# Recognizing a helix and its polar margin on a nucleotidyltransferase domain

A surface that mixes nonpolar and charged groups poses a double problem: a binder must fit its shape while compensating any polar group that it strips of water. The target here, a nucleotidyltransferase domain-containing protein from the Patescibacteria group, offered such a surface to an 88-residue minibinder. All structures and outcomes described here were computed, not measured.

Target sequence: MDQQTLLSDTPKNLIEKYRKVLKANNVAFDKMIVFGSFAKKTQHMASDLDVCVVSKEFGKDAFAEMIMLAKYAAQVDSLIEPHPYSPQDLADKWDPLAHEIRIHGIIIQ

Starting binder: MSKKDKEKIKKELKKLIKELRKDEEKPYDEFDIPGEVVKKAIELMKEVGEVDEEIANEIVEDVLEDFGFPPQFIELAYRLIRVLLKSQ

The predicted pose of the binder on its target:
Amino acid sequence: MDQQTLLSDTPKNLIEKYRKVLKANNVAFDKMIVFGSFAKKTQHMASDLDVCVVSKEFGKDAFAEMIMLAKYAAQVDSLIEPHPYSPQDLADKWDPLAHEIRIHGIIIQ
Amino acid sequence: MSKKDKEKIKKELKKLIKELRKDEEKPYDEFDIPGEVVKKAIELMKEVGEVDEEIANEIVEDVLEDFGFPPQFIELAYRLIRVLLKSQ
Repeated sequence: MDQQTLLSDTPKNLIEKYRKVLKANNVAFDKMIVFGSFAKKTQHMASDLDVCVVSKEFGKDAFAEMIMLAKYAAQVDSLIEPHPYSPQDLADKWDPLAHEIRIHGIIIQ
Repeated sequence: MSKKDKEKIKKELKKLIKELRKDEEKPYDEFDIPGEVVKKAIELMKEVGEVDEEIANEIVEDVLEDFGFPPQFIELAYRLIRVLLKSQ
């Protein structure tokens, strides 16, 4: 029996809403990948929804990119935790988070 | 880092948050605050000569909690600290 969470909607619906907010604000991205506890089915009541946002435009200023994505995520659900990645950075075998995303991530286009 | 140095840094960060909230031209006010606080915290820690991720997390978390920022902002700050220190 799945544990109830504090998310305002299903992960799938939240990702769709998040995609629409990013598009409405002209944020270019290629795909979104759910990872972390929701992808591994280990989530608990307070778990964040970890979302990797892949864009060829990311990787230039990760600090600013994170803040921008967090601002838009909060319009949908403040428990969405976005992570900006370029395709090149996602392929980096020395980045443990990128490795987790590649192994356990669930791609939602 | 000494307790006295931590308190000095926290005091400066609290002053920064108060200044940021007074800026009437800032429509993105609350989500920009963790980033500004993290940048200033690392700058002040460099001045003291001790930059450590766990100490930075402690200092920034305490300050943001004192101003009532919810956990999601604190989690954002942790990630921003990691990014800033990794780029060093």

The site comprised a target helix bearing F63, M66, I67, A70, K71 and A74, a strand running from E81 to P84, and loops carrying D48 and S78. The binder faced it with helices 2 and 4. Each candidate was made by mutating the best design so far and was compared with it.

## 1. L80→E

L80→E was a probable large impairment. In binder helix 4, L80 had rested against target F63, M66 and I67, and with glutamate no reliable binding pose emerged. Burying a charge among these nonpolar groups was presumably too costly.

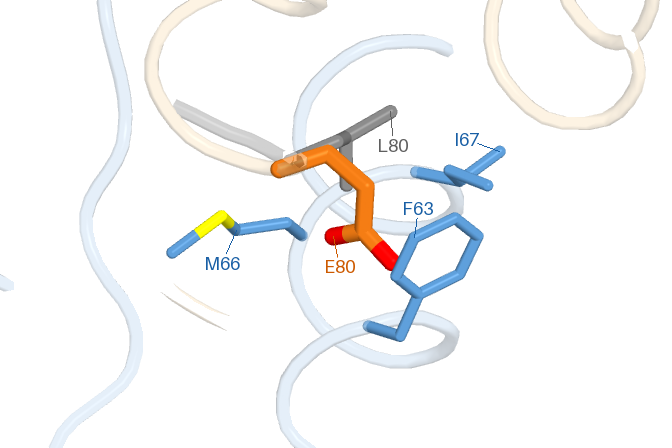
L80→E overlaid on the earlier pose, with the old side chain gray, the new one orange, and target F63, M66 and I67 blue. Only one of the repeated predictions is pictured each time, with dashes for its possible hydrogen bonds; the description keeps to bonds found in a majority of the models.

## 2. L76→A and V83→L

L76→A with V83→L was predicted to be strongly affinity-reducing. Binder L76 had touched target A70, and V83 target M66, but the candidate could not be placed with confidence. Either a cavity at 76 or crowding at 83 could have been responsible.

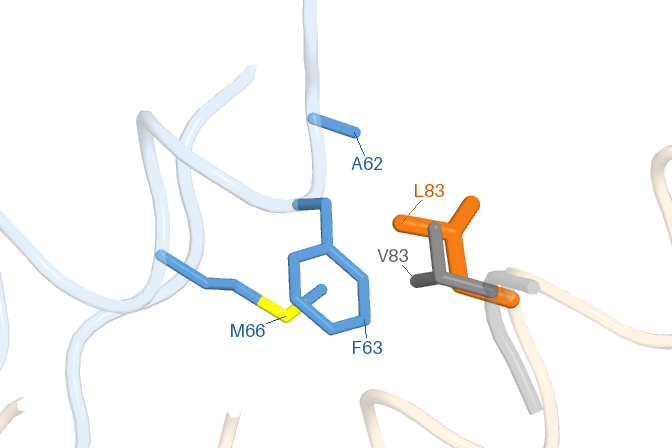
V83→L overlaid on the earlier pose, beside target A62, F63 and M66.

## 3. L76→M

With L76→M, the binder was expected to bind far less strongly. No dependable pose remained. Methionine is also nonpolar, so leucine's branched shape may have mattered against target A70.

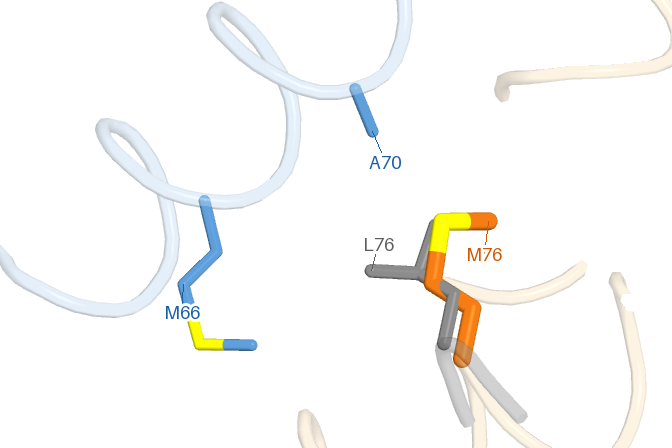
L76→M beside target M66 and A70.

## 4. L80→F

L80→F was a probable severe setback. The model no longer settled on a complex, suggesting that the space leucine had filled between target F63, M66 and I67 could not accept a rigid aromatic ring.

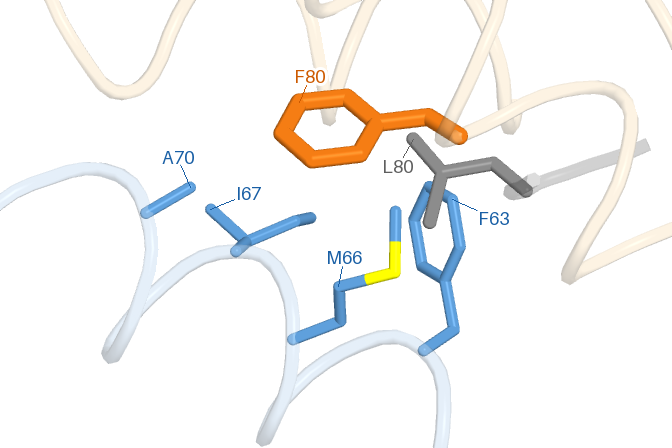
L80→F among target F63, M66, I67 and A70.

## 5. G35→K and V60→I

The prediction for G35→K with V60→I was sharply reduced affinity. Binder G35, in helix 2, had grazed target F63 and I67, while V60, in helix 3, made no lasting contact. The pose became uncertain, perhaps because lysine crowded the nonpolar patch, although neither mutation was tested alone.

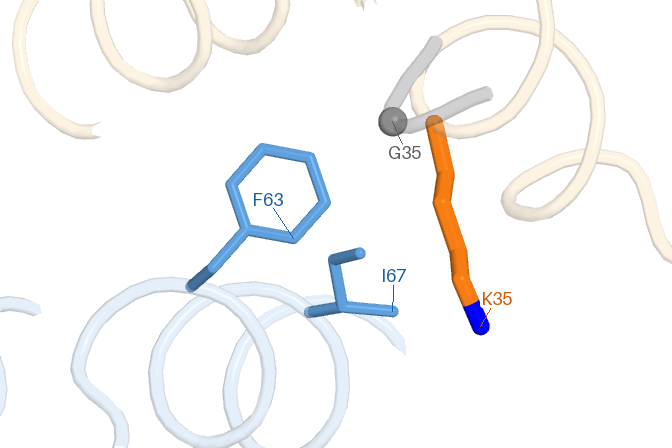
G35→K near target F63 and I67.

## 6. F73→H and E75→K

Given F73→H and E75→K, the binder was expected to bind far more strongly. Binder E75 had sat near two like charges, target D48 and E81, whereas K75 formed a salt bridge with D48. Position 73 had no persistent contact before or after. Turning repulsion into attraction was the likeliest explanation, though histidine may have contributed. Both mutations were carried forward.

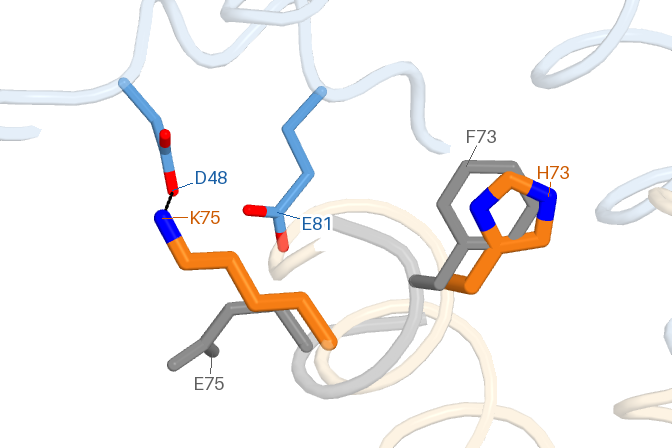
E75→K and F73→H with target D48 and E81.

## 7. R79→L and L84→K

R79→L with L84→K probably made little difference. Binder R79 had formed a salt bridge with target E81 and a hydrogen bond to the backbone of target P82. Leucine lost both but lay against target M66, E81 and H83. Binder K84 still touched target F63, and binder K86 gained a salt bridge with target D95. Gains may have offset losses, and the pair was not kept.

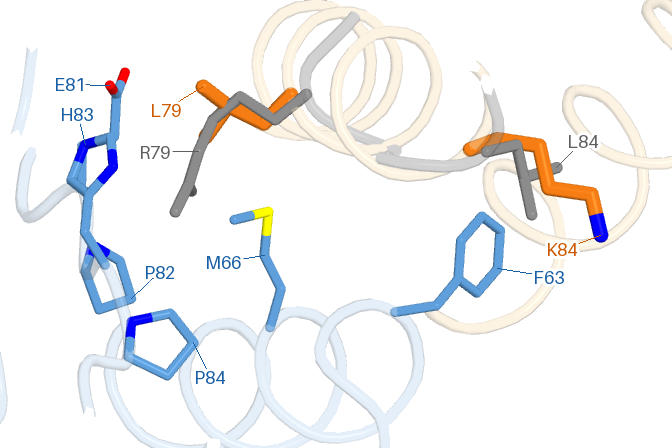
R79→L and L84→K with target F63, M66 and E81 to P84.

## 8. K75→H and R79→L

K75→H with R79→L was computed to be affinity-reducing. The salt bridge to target D48 dwindled to a glancing contact, as might be expected of the shorter, mostly neutral histidine. Binder L79 touched target M66 and E81 without arginine's polar bonds, so both acidic groups lost their partners.

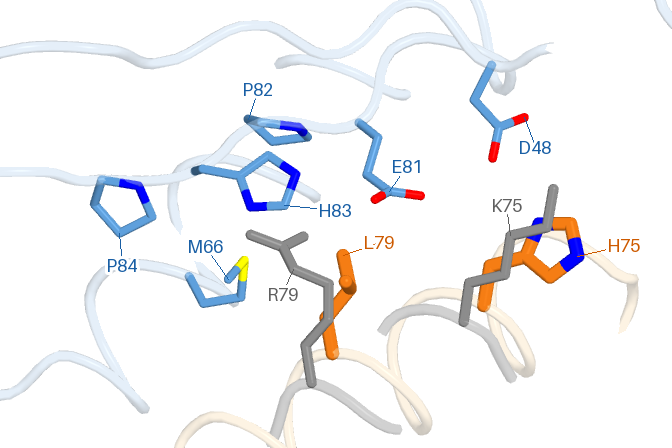
R79→L and K75→H with target D48, M66 and E81 to P84.

## 9. Q72→L and R79→I

With Q72→L and R79→I, weaker binding was predicted. Binder L72 kept contact with target S78 and added A74, but I79 lost the polar bonds to the target strand, and binder V83 parted from target M66. The added nonpolar contact apparently could not compensate.

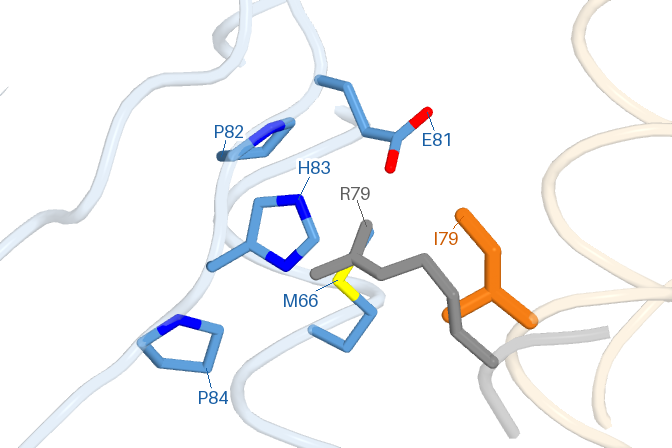
R79→I beside target M66 and E81 to P84.

## 10. K39→R

K39→R was a probable wash and was not retained. Both side chains reached from binder helix 2 to target F63, consistent with either long, cationic residue serving there.

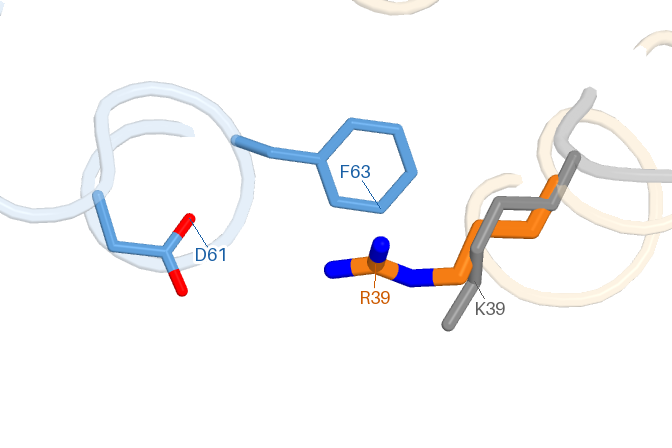
K39→R near target D61 and F63.

## 11. F31→Y and L84→V

F31→Y with L84→V was predicted to be affinity-enhancing. The ring at binder position 31 still covered target A70, K71 and A74, and the smaller V84 still met target F63. These unchanged partners did not explain the gain. Both mutations were carried forward.

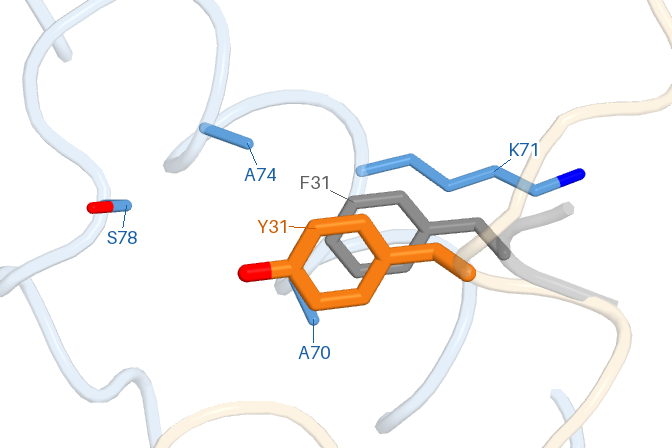
F31→Y against target A70, K71, A74 and S78.

## 12. Y31→L and L76→Y

After Y31→L and L76→Y, much weaker binding was expected. Binder Y31 had covered target A70, K71 and A74, and L76 by then lay against target M66. No convincing pose survived, whether from removing one ring or forcing in another.

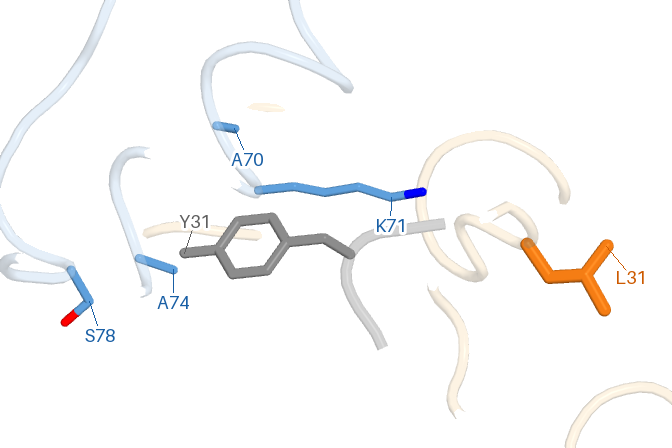
Y31→L overlaid on the earlier pose, beside target A70, K71, A74 and S78.

## 13. D32→P and L80→V

D32→P with L80→V was a probable major impairment. The binder's placement became unreliable. Proline removed the charge that had paired with target K71 and may have disturbed helix 2, while valine offered less reach toward target F63, M66 and I67.

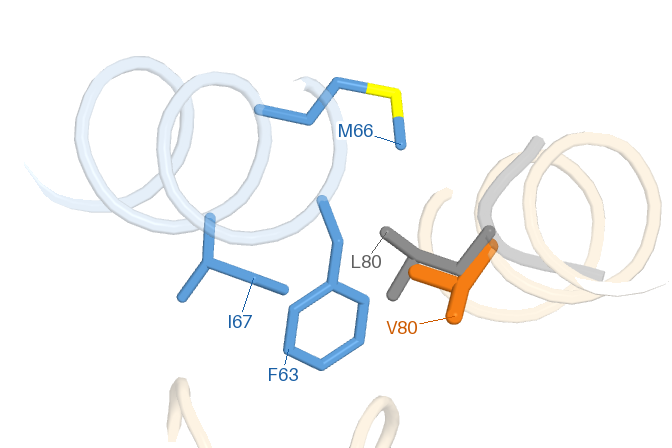
L80→V beside target F63, M66 and I67.

## 14. Y31→V and V84→E

The computed effect of Y31→V with V84→E was a large loss of affinity. Binder V31 retained target A70 and K71 but lost A74, and E84 brought a carboxylate against target F63. Either change could have outweighed a contact gained between binder V38 and that same ring.

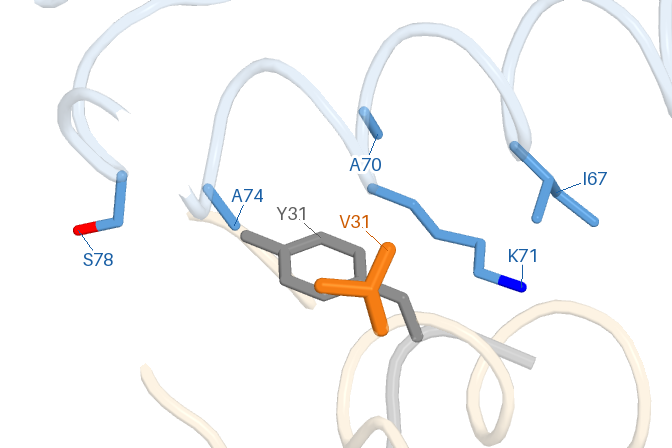
Y31→V with target I67, A70, K71, A74 and S78.

## 15. Q72→F and L80→D

Bearing Q72→F and L80→D, the binder was predicted to bind far more weakly. No trustworthy pose was found. Aspartate at 80 plausibly repeated glutamate's problem of buried charge, though replacing binder Q72 with a ring beside target S78 may also have hurt.

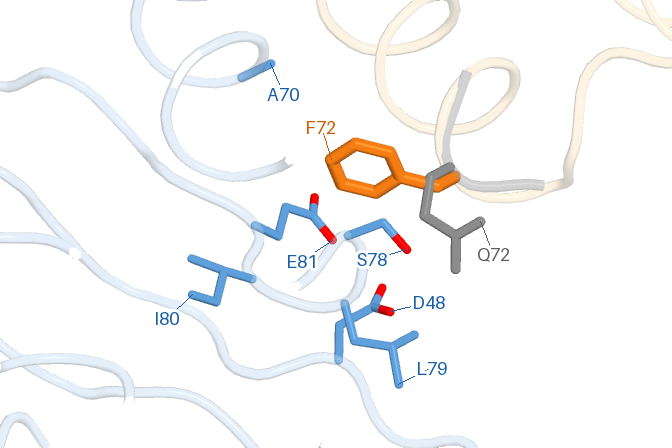
Q72→F overlaid on the earlier pose, near target D48, A70 and S78 to E81.

## 16. P34→A

P34→A was a probable improvement and was carried forward. Neither residue held a steady contact with the target. Elsewhere, binder D32 gained packing against target K71, and binder Q72 gained a hydrogen bond to target D48 and contact with target L79. Alanine may have acted indirectly, by letting helix 2 settle differently.

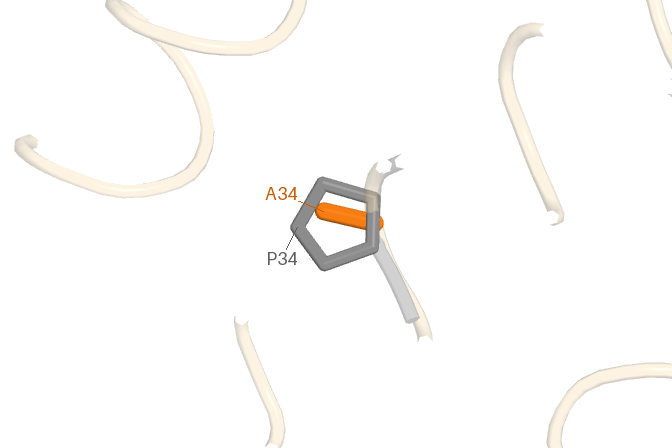
P34→A, with no target residue near enough to be drawn.

## 17. R79→D

R79→D was modelled as affinity-reducing. Arginine had bridged to target E81 and hydrogen-bonded to target H83 and the P82 backbone. Aspartate still touched target M66 but lost those bonds and presumably repelled E81. The hydrogen bond from binder Q72 also disappeared, and a new salt bridge from binder K86 to target D95 apparently fell short of compensating.

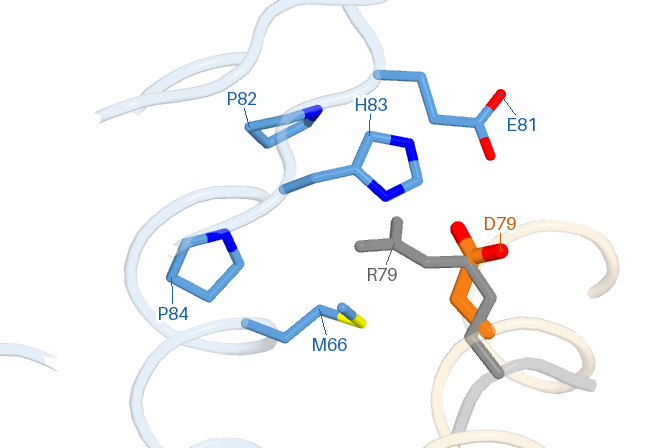
R79→D beside target M66 and E81 to P84.

## 18. L76→Q

With L76→Q, the binder was expected to bind less strongly. Packing against target M66 and I67 gave way to a hydrogen bond with the M66 backbone, seemingly a poor return for the lost nonpolar contact.

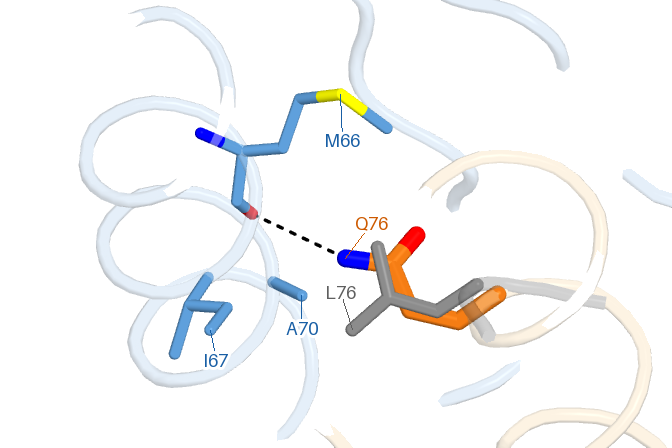
L76→Q beside target M66, I67 and A70.

## 19. K39→I and R79→A

K39→I with R79→A was a probable large impairment. Binder I39 still met target F63, but A79 touched only target M66, releasing the strand. Binder Q72, L76 and V83 also lost their respective interactions with target D48, I67 and M66, suggesting a loosening along helix 4.

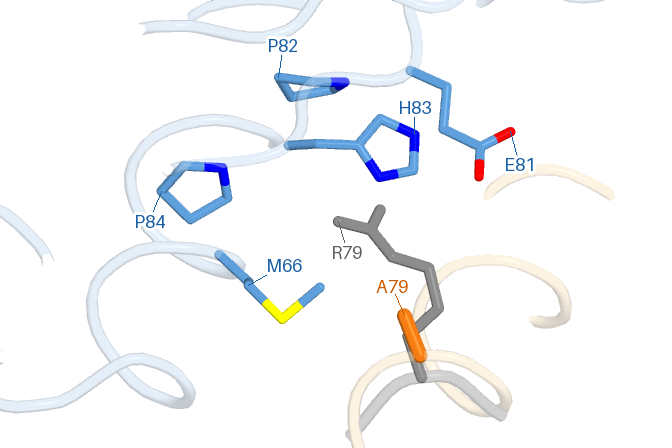
R79→A beside target M66 and E81 to P84.

## The resulting design

The best design overall was candidate 16, which carried F31→Y, P34→A, F73→H, E75→K and L84→V. It had a confidently modelled interface and was predicted to bind far better than the starting binder.

Final sequence: MSKKDKEKIKKELKKLIKELRKDEEKPYDEYDIAGEVVKKAIELMKEVGEVDEEIANEIVEDVLEDFGFPPQHIKLAYRLIRVVLKSQ

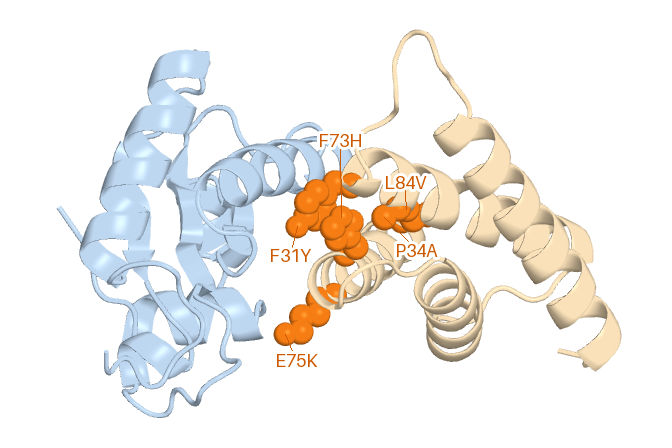
The final complex, with the target pale blue, the binder pale orange, and side chains that differ from the start as orange spheres.

## What the target wanted from a binder

The predictions favored a closely fitted nonpolar center: binder L76 and L80 against target M66 and I67, with L80, V83 and V84 meeting target F63. Every candidate that replaced L76 or L80 fared worse, even with another nonpolar residue. On helix 2, the favored designs kept an aromatic ring at 31, aspartate at 32 opposite target K71, and glycine at 35. Alanine was preferred to proline at 34, and either lysine or arginine served at 39.

At the margin, the predictions favored positive charge: binder K75 facing target D48, supported by binder Q72, and binder R79 engaging target E81 and the adjoining backbone. Losing R79 was tolerated only alongside L84→K, when another salt bridge appeared. The features to avoid were acidic side chains near target D48 and E81, carboxylates against the nonpolar patch, and changes of size or shape at the central leucines.